The binder covers a patch where a helix of the target ends in a loop, flanked by the next helix and a stretch near the C-terminus. Charged and polar groups line much of it, with hydrophobic side chains off to one side. The target is a HicA-family addiction module toxin from a Nitrososphaeria archaeon, and the binder is a 124-residue nanobody.

Target sequence: MSRLPNLSARDVAKRLHKLCFKKERQKGSRLTLGRSTGEKVTLPVHCDRELSRGVMKQVINLLEDRFNYTRPEAIEFLRTGRPLKIDCPLTY

Starting nanobody: QVQLVESGGGLVQAGDSLRVSCAGSGFAFSSFALGWFRQAPGKEREFVASIFRSGKIYYADSVRGRFTISRDNAESMMYLQMNSLKPEDTAVYYCAAVIRLYGGPRSPSGYDYWGQGTQVTVSS

Predicted complex (target, then binder):
């Protein structure tokens, strides 16, 4: 059974970059990542701090609701980023 | 082998309702994200609605409030209830399925499996 991984905003941003999320803005301690298909996530950035369970659940929900992951698959992807190689969707 | 078969299309008058269905076979139906797309002559295939395994639903703005997508995993069926039909809804309606969606719910290229389509014609 997989537990929620202990990841910083920086770690999660690296994972989501593999799903074609890119930095759209950073305002103060808030980093917004976006994807050409309209998905957005905003992460509180404290360089060395792990994200709260609530923020991690929001990211996991995004993976379930926009990418059709199961919860265990979403957790495994966030922990490892493996295996994933995709072509990024075009902007529409 | 994954197969999707649409049914329930037909000719109706503007303002009528119609339900189209998609039967799935050859796969674990409950594991798929499912969608409805439509294509009018001379136009690109466009997104209508989708429903994810989590129960999350997406609609095109043009059908929101008039169309309802649903799924019945026990019967391996997906439905599109279309109310208040307009002539602009005339198209071939396709069901689509994918295990993992990377192209976003609105892009046809994100779906791996497709039915043959069912014609819906709305006369004024």

Numbering is sequential along each chain, with no antibody scheme applied. The structures, and every verdict on whether binding rises, falls or holds, are computed rather than measured.

At the outset, binder Ser31, Arg53 and Ile99, one from each CDR, hydrogen-bond through their backbones to target Asn68. CDR2 also lies over target Asp65 and Arg66, while CDR3 pairs with the backbone of target Phe67 and reaches toward Leu19 and Ile86. Each trial mutates the parent sequence, meaning the best design so far.

In trial 1, what happens with p.Lys56His/p.Tyr58Phe/p.Ile99Lys is that predicted binding goes down. In the parent, CDR2's Lys56 rests against target Asp65, and Tyr58 hydrogen-bonds to that residue's backbone. The variant cannot be placed reliably. Losing the lysine's charge and the tyrosine's hydroxyl could matter, but the three mutations cannot be separated.

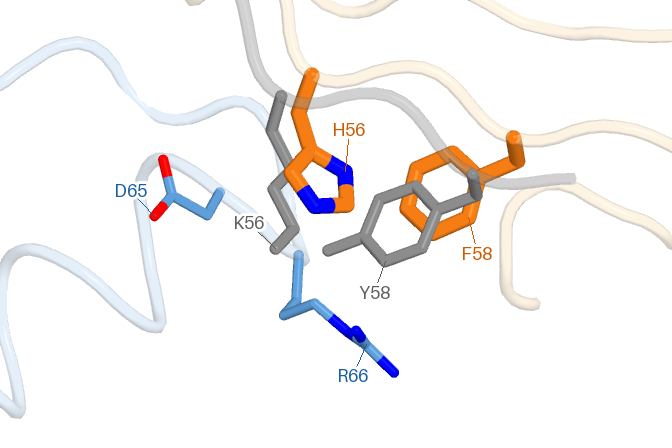
Binder p.Tyr58Phe/p.Lys56His beside target Asp65 and Arg66, with old side chains gray, new ones orange and target residues blue. In every panel, a dashed line is a polar contact in that particular model; the description keeps to bonds found in a majority of the models.

Placed in the parent sequence in trial 2, p.Phe52Met/p.Ile99Lys/p.Tyr102Phe shifts modelled binding favorably. In CDR2, Met52 touches only Asp65, where phenylalanine spanned target Asp65 through Asn68. In CDR3, Lys99 keeps the backbone bond to Asn68. Phe102 keeps its backbone bond to target Arg35 and adds Leu84 and Lys85 to its packing against Leu19, Phe67 and Ile86. A ring without a hydroxyl may suit this largely apolar patch, though the credit belongs to the set. All three carry forward.

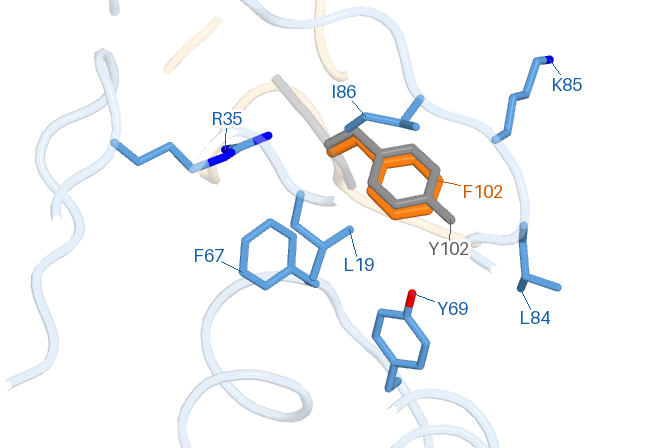
Binder p.Tyr102Phe among target Leu19, Arg35, Phe67, Leu84, Lys85 and Ile86.

With this new parent as the baseline, p.Ser54Glu in trial 3 sharply lowers predicted affinity. The CDR2 serine hydrogen-bonds to target Asp65, and the variant has no dependable bound arrangement. A longer, negative side chain facing a carboxylate probably turns attraction into repulsion.

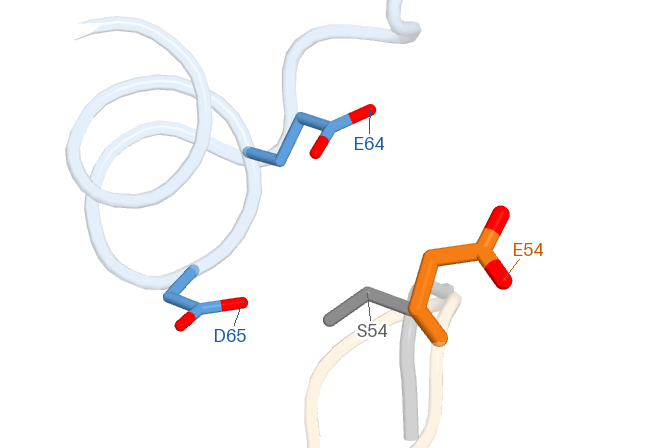
Binder p.Ser54Glu beside target Glu64 and Asp65.

With p.Arg53Asn/p.Arg100Tyr/p.Gly103Leu in trial 4, computed binding goes up. CDR2's Asn53 gives up contact with target Thr70 but adds hydrogen bonds to the side chain and backbone of Asn68, as suits an amide that both donates and accepts. In CDR3, Tyr100 trades arginine's salt bridge to target Glu73 for a hydrogen bond, lets go of Asn68 and engages Lys85. Leu103 only grazes target Thr37, and binder Phe102 now meets target Cys20. The triple mutant becomes the parent sequence.

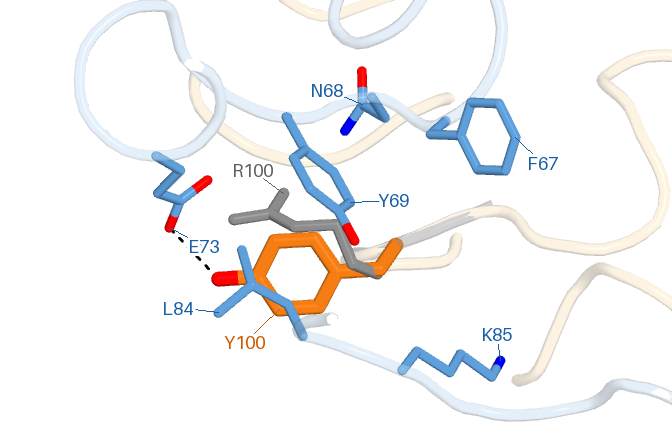
Binder p.Arg100Tyr with target Asn68, Tyr69, Glu73, Leu84 and Lys85.

In trial 5, p.Leu101Val leaves predicted binding where it was, and leucine stays. Both residues make the CDR3 main-chain bond to target Phe67 and lie against it, with valine also reaching Arg66. An interaction made through the backbone plausibly tolerates either aliphatic side chain.

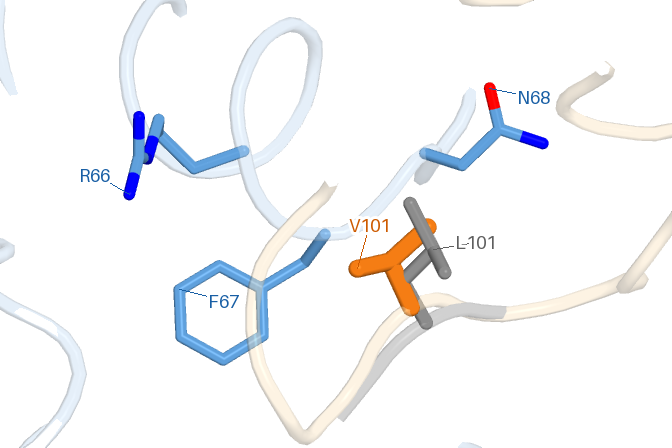
Binder p.Leu101Val against target Arg66, Phe67 and Asn68.

Relative to the parent, p.Tyr100Phe in trial 6 keeps expected affinity at baseline and is not adopted. The ring still sits against target Tyr69, Glu73 and Leu84, but the hydrogen bond to Glu73 and the Lys85 contacts go, while binder Leu103 picks up target Tyr92. The hydroxyl looks dispensable.

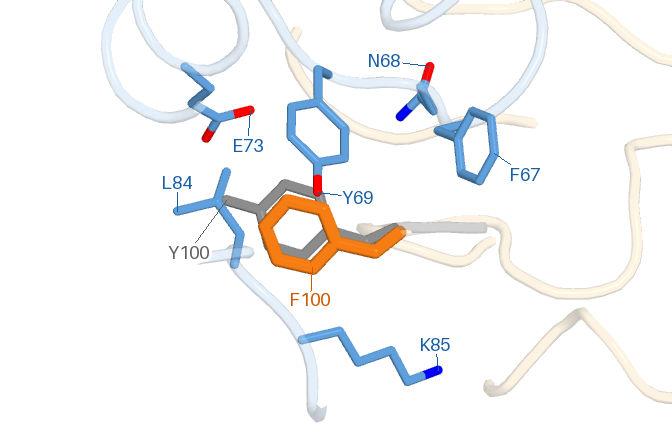
Binder p.Tyr100Phe near target Tyr69, Glu73, Leu84 and Lys85.

What happens with p.Asn53Asp/p.Tyr58Arg/p.Tyr100Phe in trial 7 is that modelled binding falls steeply. No convincing complex emerges. Since Phe100 is tolerated alone, suspicion falls on CDR2: aspartate lacks the donor that Asn53 offers target Asn68, and Arg58 would bring positive charge to where tyrosine lies against target Arg66.

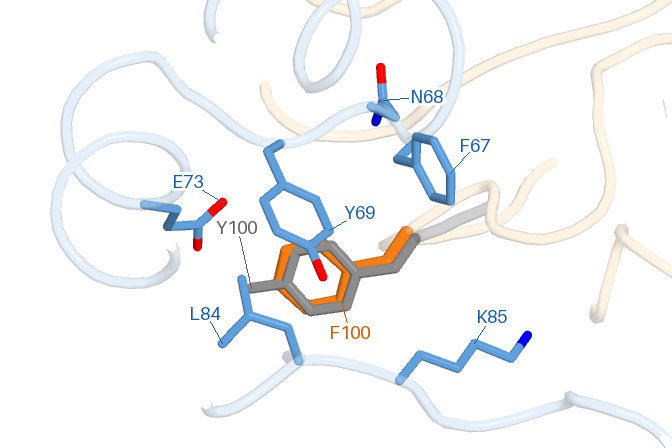
Binder p.Tyr100Phe, with the variant laid onto the parent's pose, near target Tyr69, Glu73 and Leu84.

Introduced in trial 8, p.Ser31Thr/p.Asn53Gln/p.Phe102Glu shifts predicted binding very unfavorably. The variant's placement is uncertain, so we can only reason from the parent, where Phe102 now lies against target Cys20, Asp87 and Cys88. Glutamate would replace that aromatic packing with a charge near Asp87, and the longer Gln53 might overshoot target Asn68.

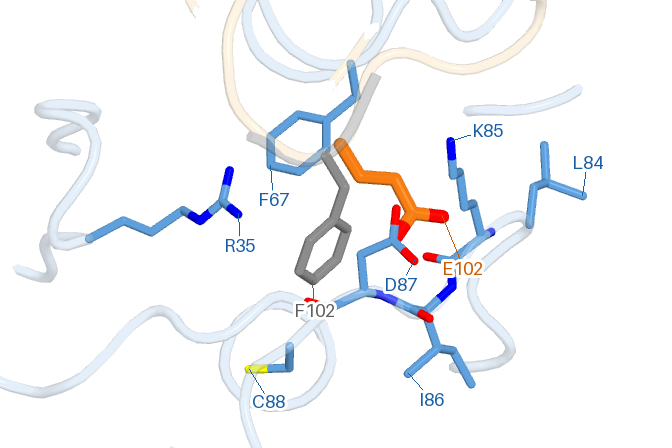
Binder p.Phe102Glu, superposed on the parent's pose, near target Arg35, Ile86, Asp87 and Cys88.

Against the same parent, p.Phe32Ser in trial 9 holds computed affinity about level, so phenylalanine remains. Either CDR1 residue only brushes target Asn68, which probably explains why the ring is not missed. Binder Asn53 gains contact with target Thr70, to no evident benefit.

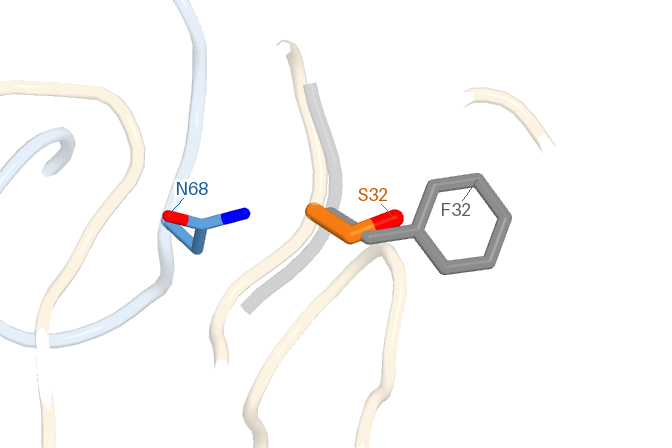
Binder p.Phe32Ser beside target Asn68.

With p.Phe32Ser/p.Ala33Phe/p.Met52Ala in trial 10, predicted binding goes down. CDR1's Phe33 touches target Asn68 as alanine did, but Ala52 scarcely reaches Asp65. Binder Asn53 also loses its packing and side-chain hydrogen bonds with Asn68, although Phe102 gains target Pro89. Added bulk at 33, lost support at 52, or both may unsettle the Asn68 site.

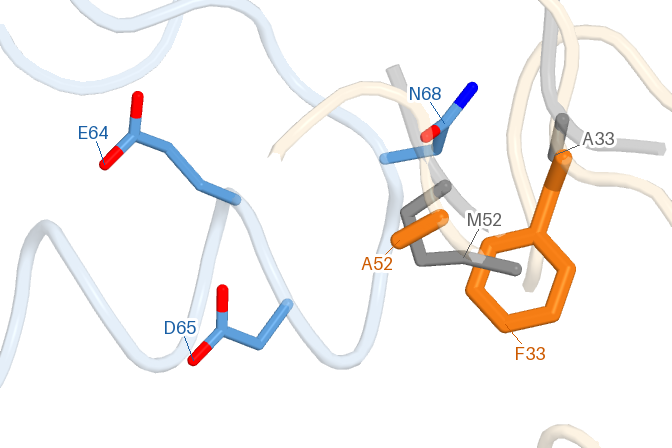
Binder p.Met52Ala/p.Ala33Phe with target Glu64, Asp65 and Asn68.

Placed in the parent in trial 11, p.Lys56Arg/p.Leu101Ala/p.Phe102Tyr shifts modelled binding strongly for the worse. Arg56 gains a salt bridge to target Asp65, and Ala101 retains its Phe67 contacts. Tyr102, however, moves from target Cys20, Asp87 and Cys88 to Lys85 and Pro89, and binder Tyr100 loses its packing against Lys85. A less hydrophobic CDR3 may be the cost, but the contacts do not account for so large a drop.

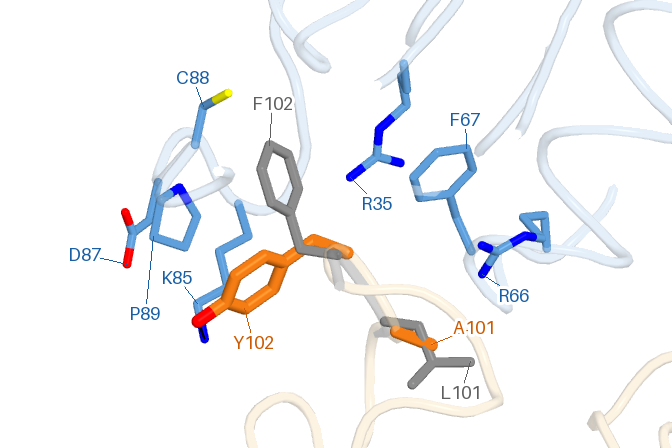
Binder p.Phe102Tyr/p.Leu101Ala among target Arg35, Phe67, Lys85, Asp87, Cys88 and Pro89.

With the parent as the baseline, p.Tyr100Asn in trial 12 keeps predicted affinity roughly unchanged. Asparagine retains only target Leu84 from the ring's contacts, but hydrogen-bonds to the backbones of Phe67 and Asn68. Binder Met52 and Asn53 also pick up target Asn68 and Thr70, respectively. These gains may offset the lost packing. Tyrosine is kept.

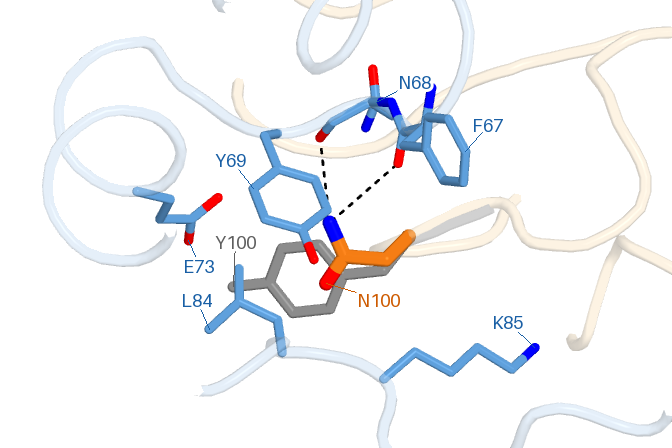
Binder p.Tyr100Asn with target Phe67, Asn68, Glu73 and Leu84.

In trial 13, with p.Lys99Ile/p.Tyr100Gly/p.Phe102Tyr, expected binding drops a long way. In the current parent, Lys99 forms a salt bridge with target Glu73, which isoleucine cannot make. Glycine would also remove the packing at 100 and could loosen CDR3. With no trustworthy pose for the variant, both explanations remain conjecture.

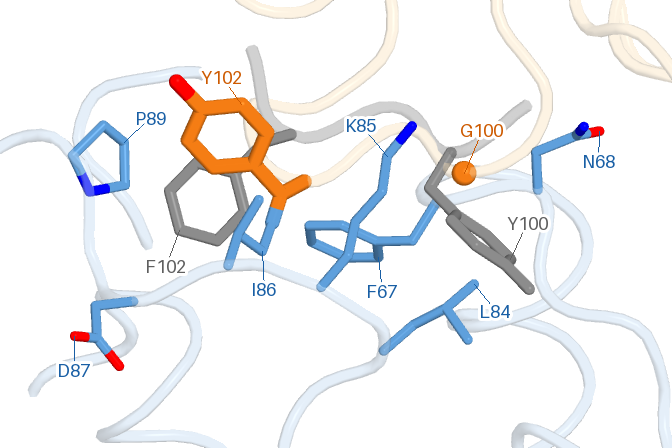
Binder p.Phe102Tyr/p.Tyr100Gly near target Phe67, Leu84, Lys85 and Asp87.

Made in the parent sequence in trial 14, p.Arg106Ser shifts predicted binding favorably. The CDR3 arginine sits close to target Arg66, positive against positive, whereas serine makes no persistent contact with the target. Relief of repulsion is the likely reason, though binder Phe102 also gains contact with target Pro89. A residue can apparently help without making any bond of its own. Ser106 carries forward.

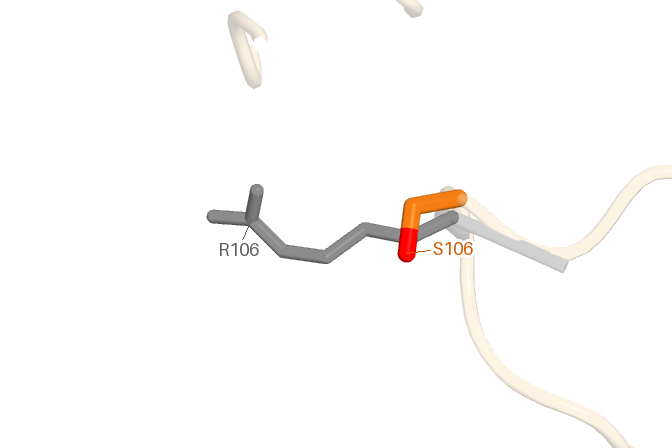
Binder p.Arg106Ser, with no target residue close enough to be drawn.

Compared with this updated parent, p.Lys56Glu/p.Tyr100Gln/p.Leu103Ile in trial 15 greatly lowers computed affinity. The variant finds no well-defined position on the target. Because position 100 tolerates another amide and Leu103 hardly meets target Thr37, the leading suspect is the charge reversal at 56, right against target Asp65.

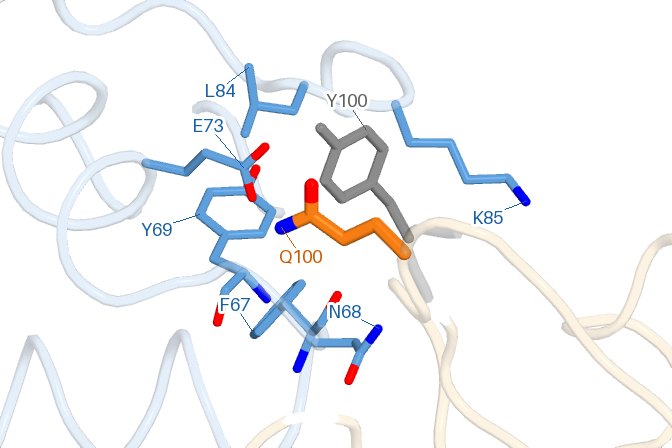
Binder p.Tyr100Gln, overlaid on the parent's pose, near target Tyr69, Glu73 and Lys85.

What happens with p.Ser31Thr/p.Tyr100Ile/p.Leu101Phe in trial 16 is that predicted binding declines. Thr31 keeps the backbone bond to target Asn68 and adds Thr70, but Ile100 loses Glu73 and the hydrogen bond to Lys85. Phe101 stays paired with target Phe67 while exchanging Arg66 for Asn68, and binder Tyr58 also comes off Arg66. Uncovering that arginine may contribute.

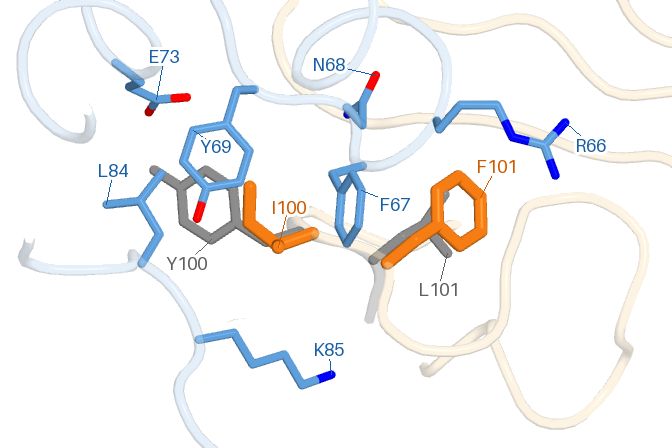
Binder p.Tyr100Ile/p.Leu101Phe with target Arg66, Phe67, Asn68, Glu73 and Lys85.

Put into the parent in trial 17, p.Tyr100Val/p.Phe102Met/p.Gly104Gln weakens modelled binding severely. The parent's Phe102 nestles among target Leu19, Cys20, Ile86 and Pro89, while Gly104 skims Glu39 and Arg66. The variant's geometry is unresolved, but removing two rings and a flexible glycine could cost CDR3 both packing and shape.

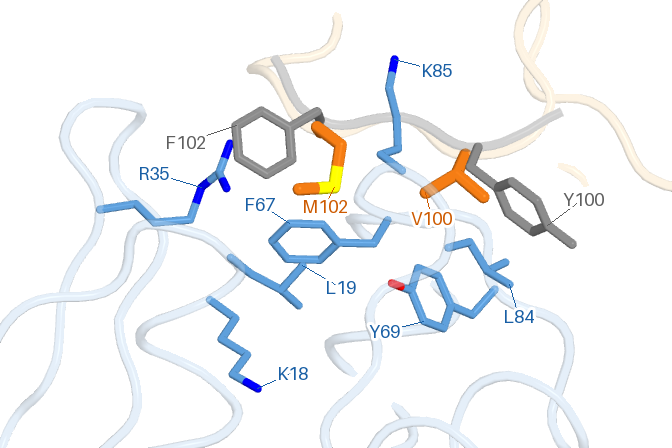
Binder p.Phe102Met/p.Tyr100Val near target Leu19, Arg35, Phe67, Tyr69 and Leu84.

Against the parent, p.Tyr100Arg in trial 18 lowers predicted affinity. Arginine regains its salt bridge to target Glu73 and its bond to the Asn68 backbone, yet leaves Leu84 and Lys85. Binder Leu101 loses target Arg66, and Phe102 loses Cys20 and Pro89. Since asparagine is tolerated here in the preceding parent, losing the ring is probably not the whole story; a long cation may disturb how the loop sits.

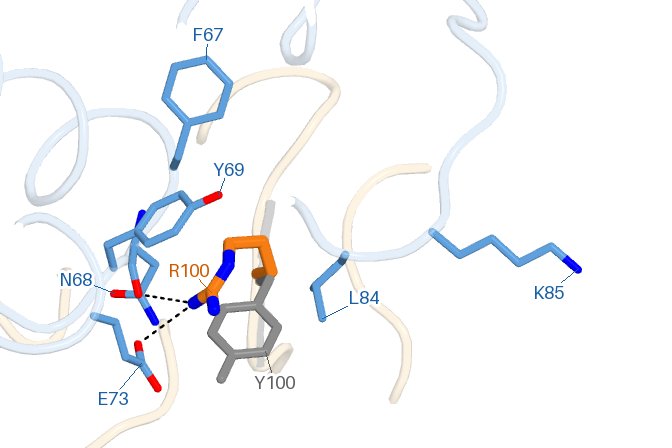
Binder p.Tyr100Arg with target Phe67, Asn68, Tyr69, Glu73 and Lys85.

With p.Phe32Tyr in trial 19, computed binding stays put, and the parent is retained. Both rings make only glancing contact with target Asn68. Like the serine substitution, this suggests that the side chain at 32 contributes little.

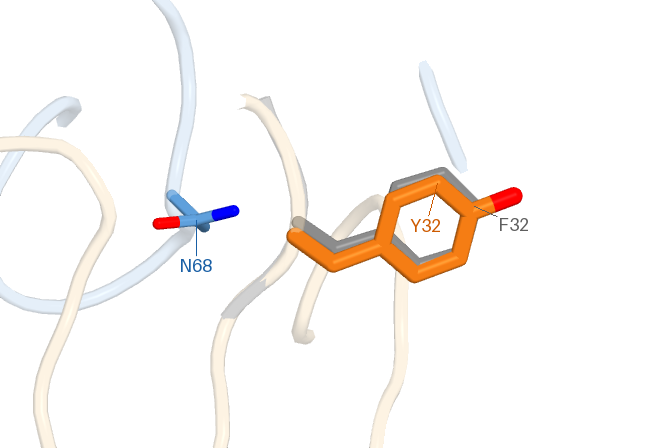
Binder p.Phe32Tyr beside target Asn68.

The best design is the one from trial 14, carrying p.Phe52Met/p.Arg53Asn/p.Ile99Lys/p.Arg100Tyr/p.Tyr102Phe/p.Gly103Leu/p.Arg106Ser. It is predicted to bind far better than the starting nanobody, through a confidently modelled interface.

Final sequence: QVQLVESGGGLVQAGDSLRVSCAGSGFAFSSFALGWFRQAPGKEREFVASIMNSGKIYYADSVRGRFTISRDNAESMMYLQMNSLKPEDTAVYYCAAVKYLFLGPSSPSGYDYWGQGTQVTVSS

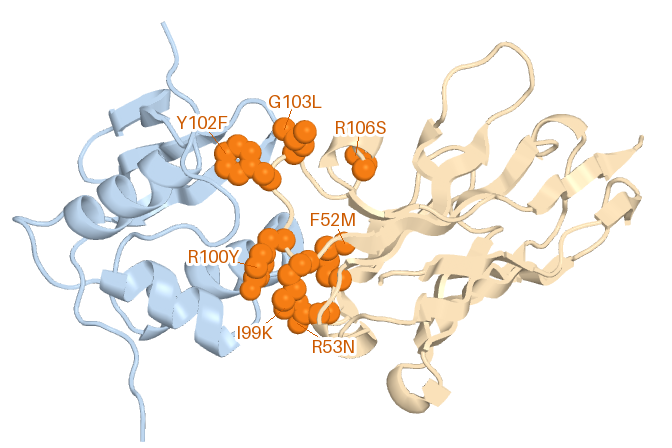
The whole final complex, with the target pale blue, the binder pale orange and side chains that differ from the start as orange spheres.

The predictions favor a binder that surrounds target Asn68 with hydrogen bonds, from the backbones of positions 31, 53 and 99 and the short amide of Asn53, with Ala33 and Met52 alongside. Target Asp65 is served by a small donor at binder 54, lysine at 56 and tyrosine at 58. In CDR3, the favored arrangement has leucine or valine at 101 paired with target Phe67, and phenylalanine at 102 in the hydrophobic patch by Leu19 and Ile86. Binder Lys99 and Asp112 form salt bridges with target Glu73 and Lys85, respectively. Many of these preferences rest on combined mutations or on contacts alone.

Single mutations give the firmer lessons. Binder position 32 is permissive, and position 100 accepts tyrosine, phenylalanine or asparagine but does worse with arginine. The predictions argue against glutamate at 54, and probably any acid facing target Asp65, and they prefer a small neutral residue at 106 to a positive charge beside target Arg66.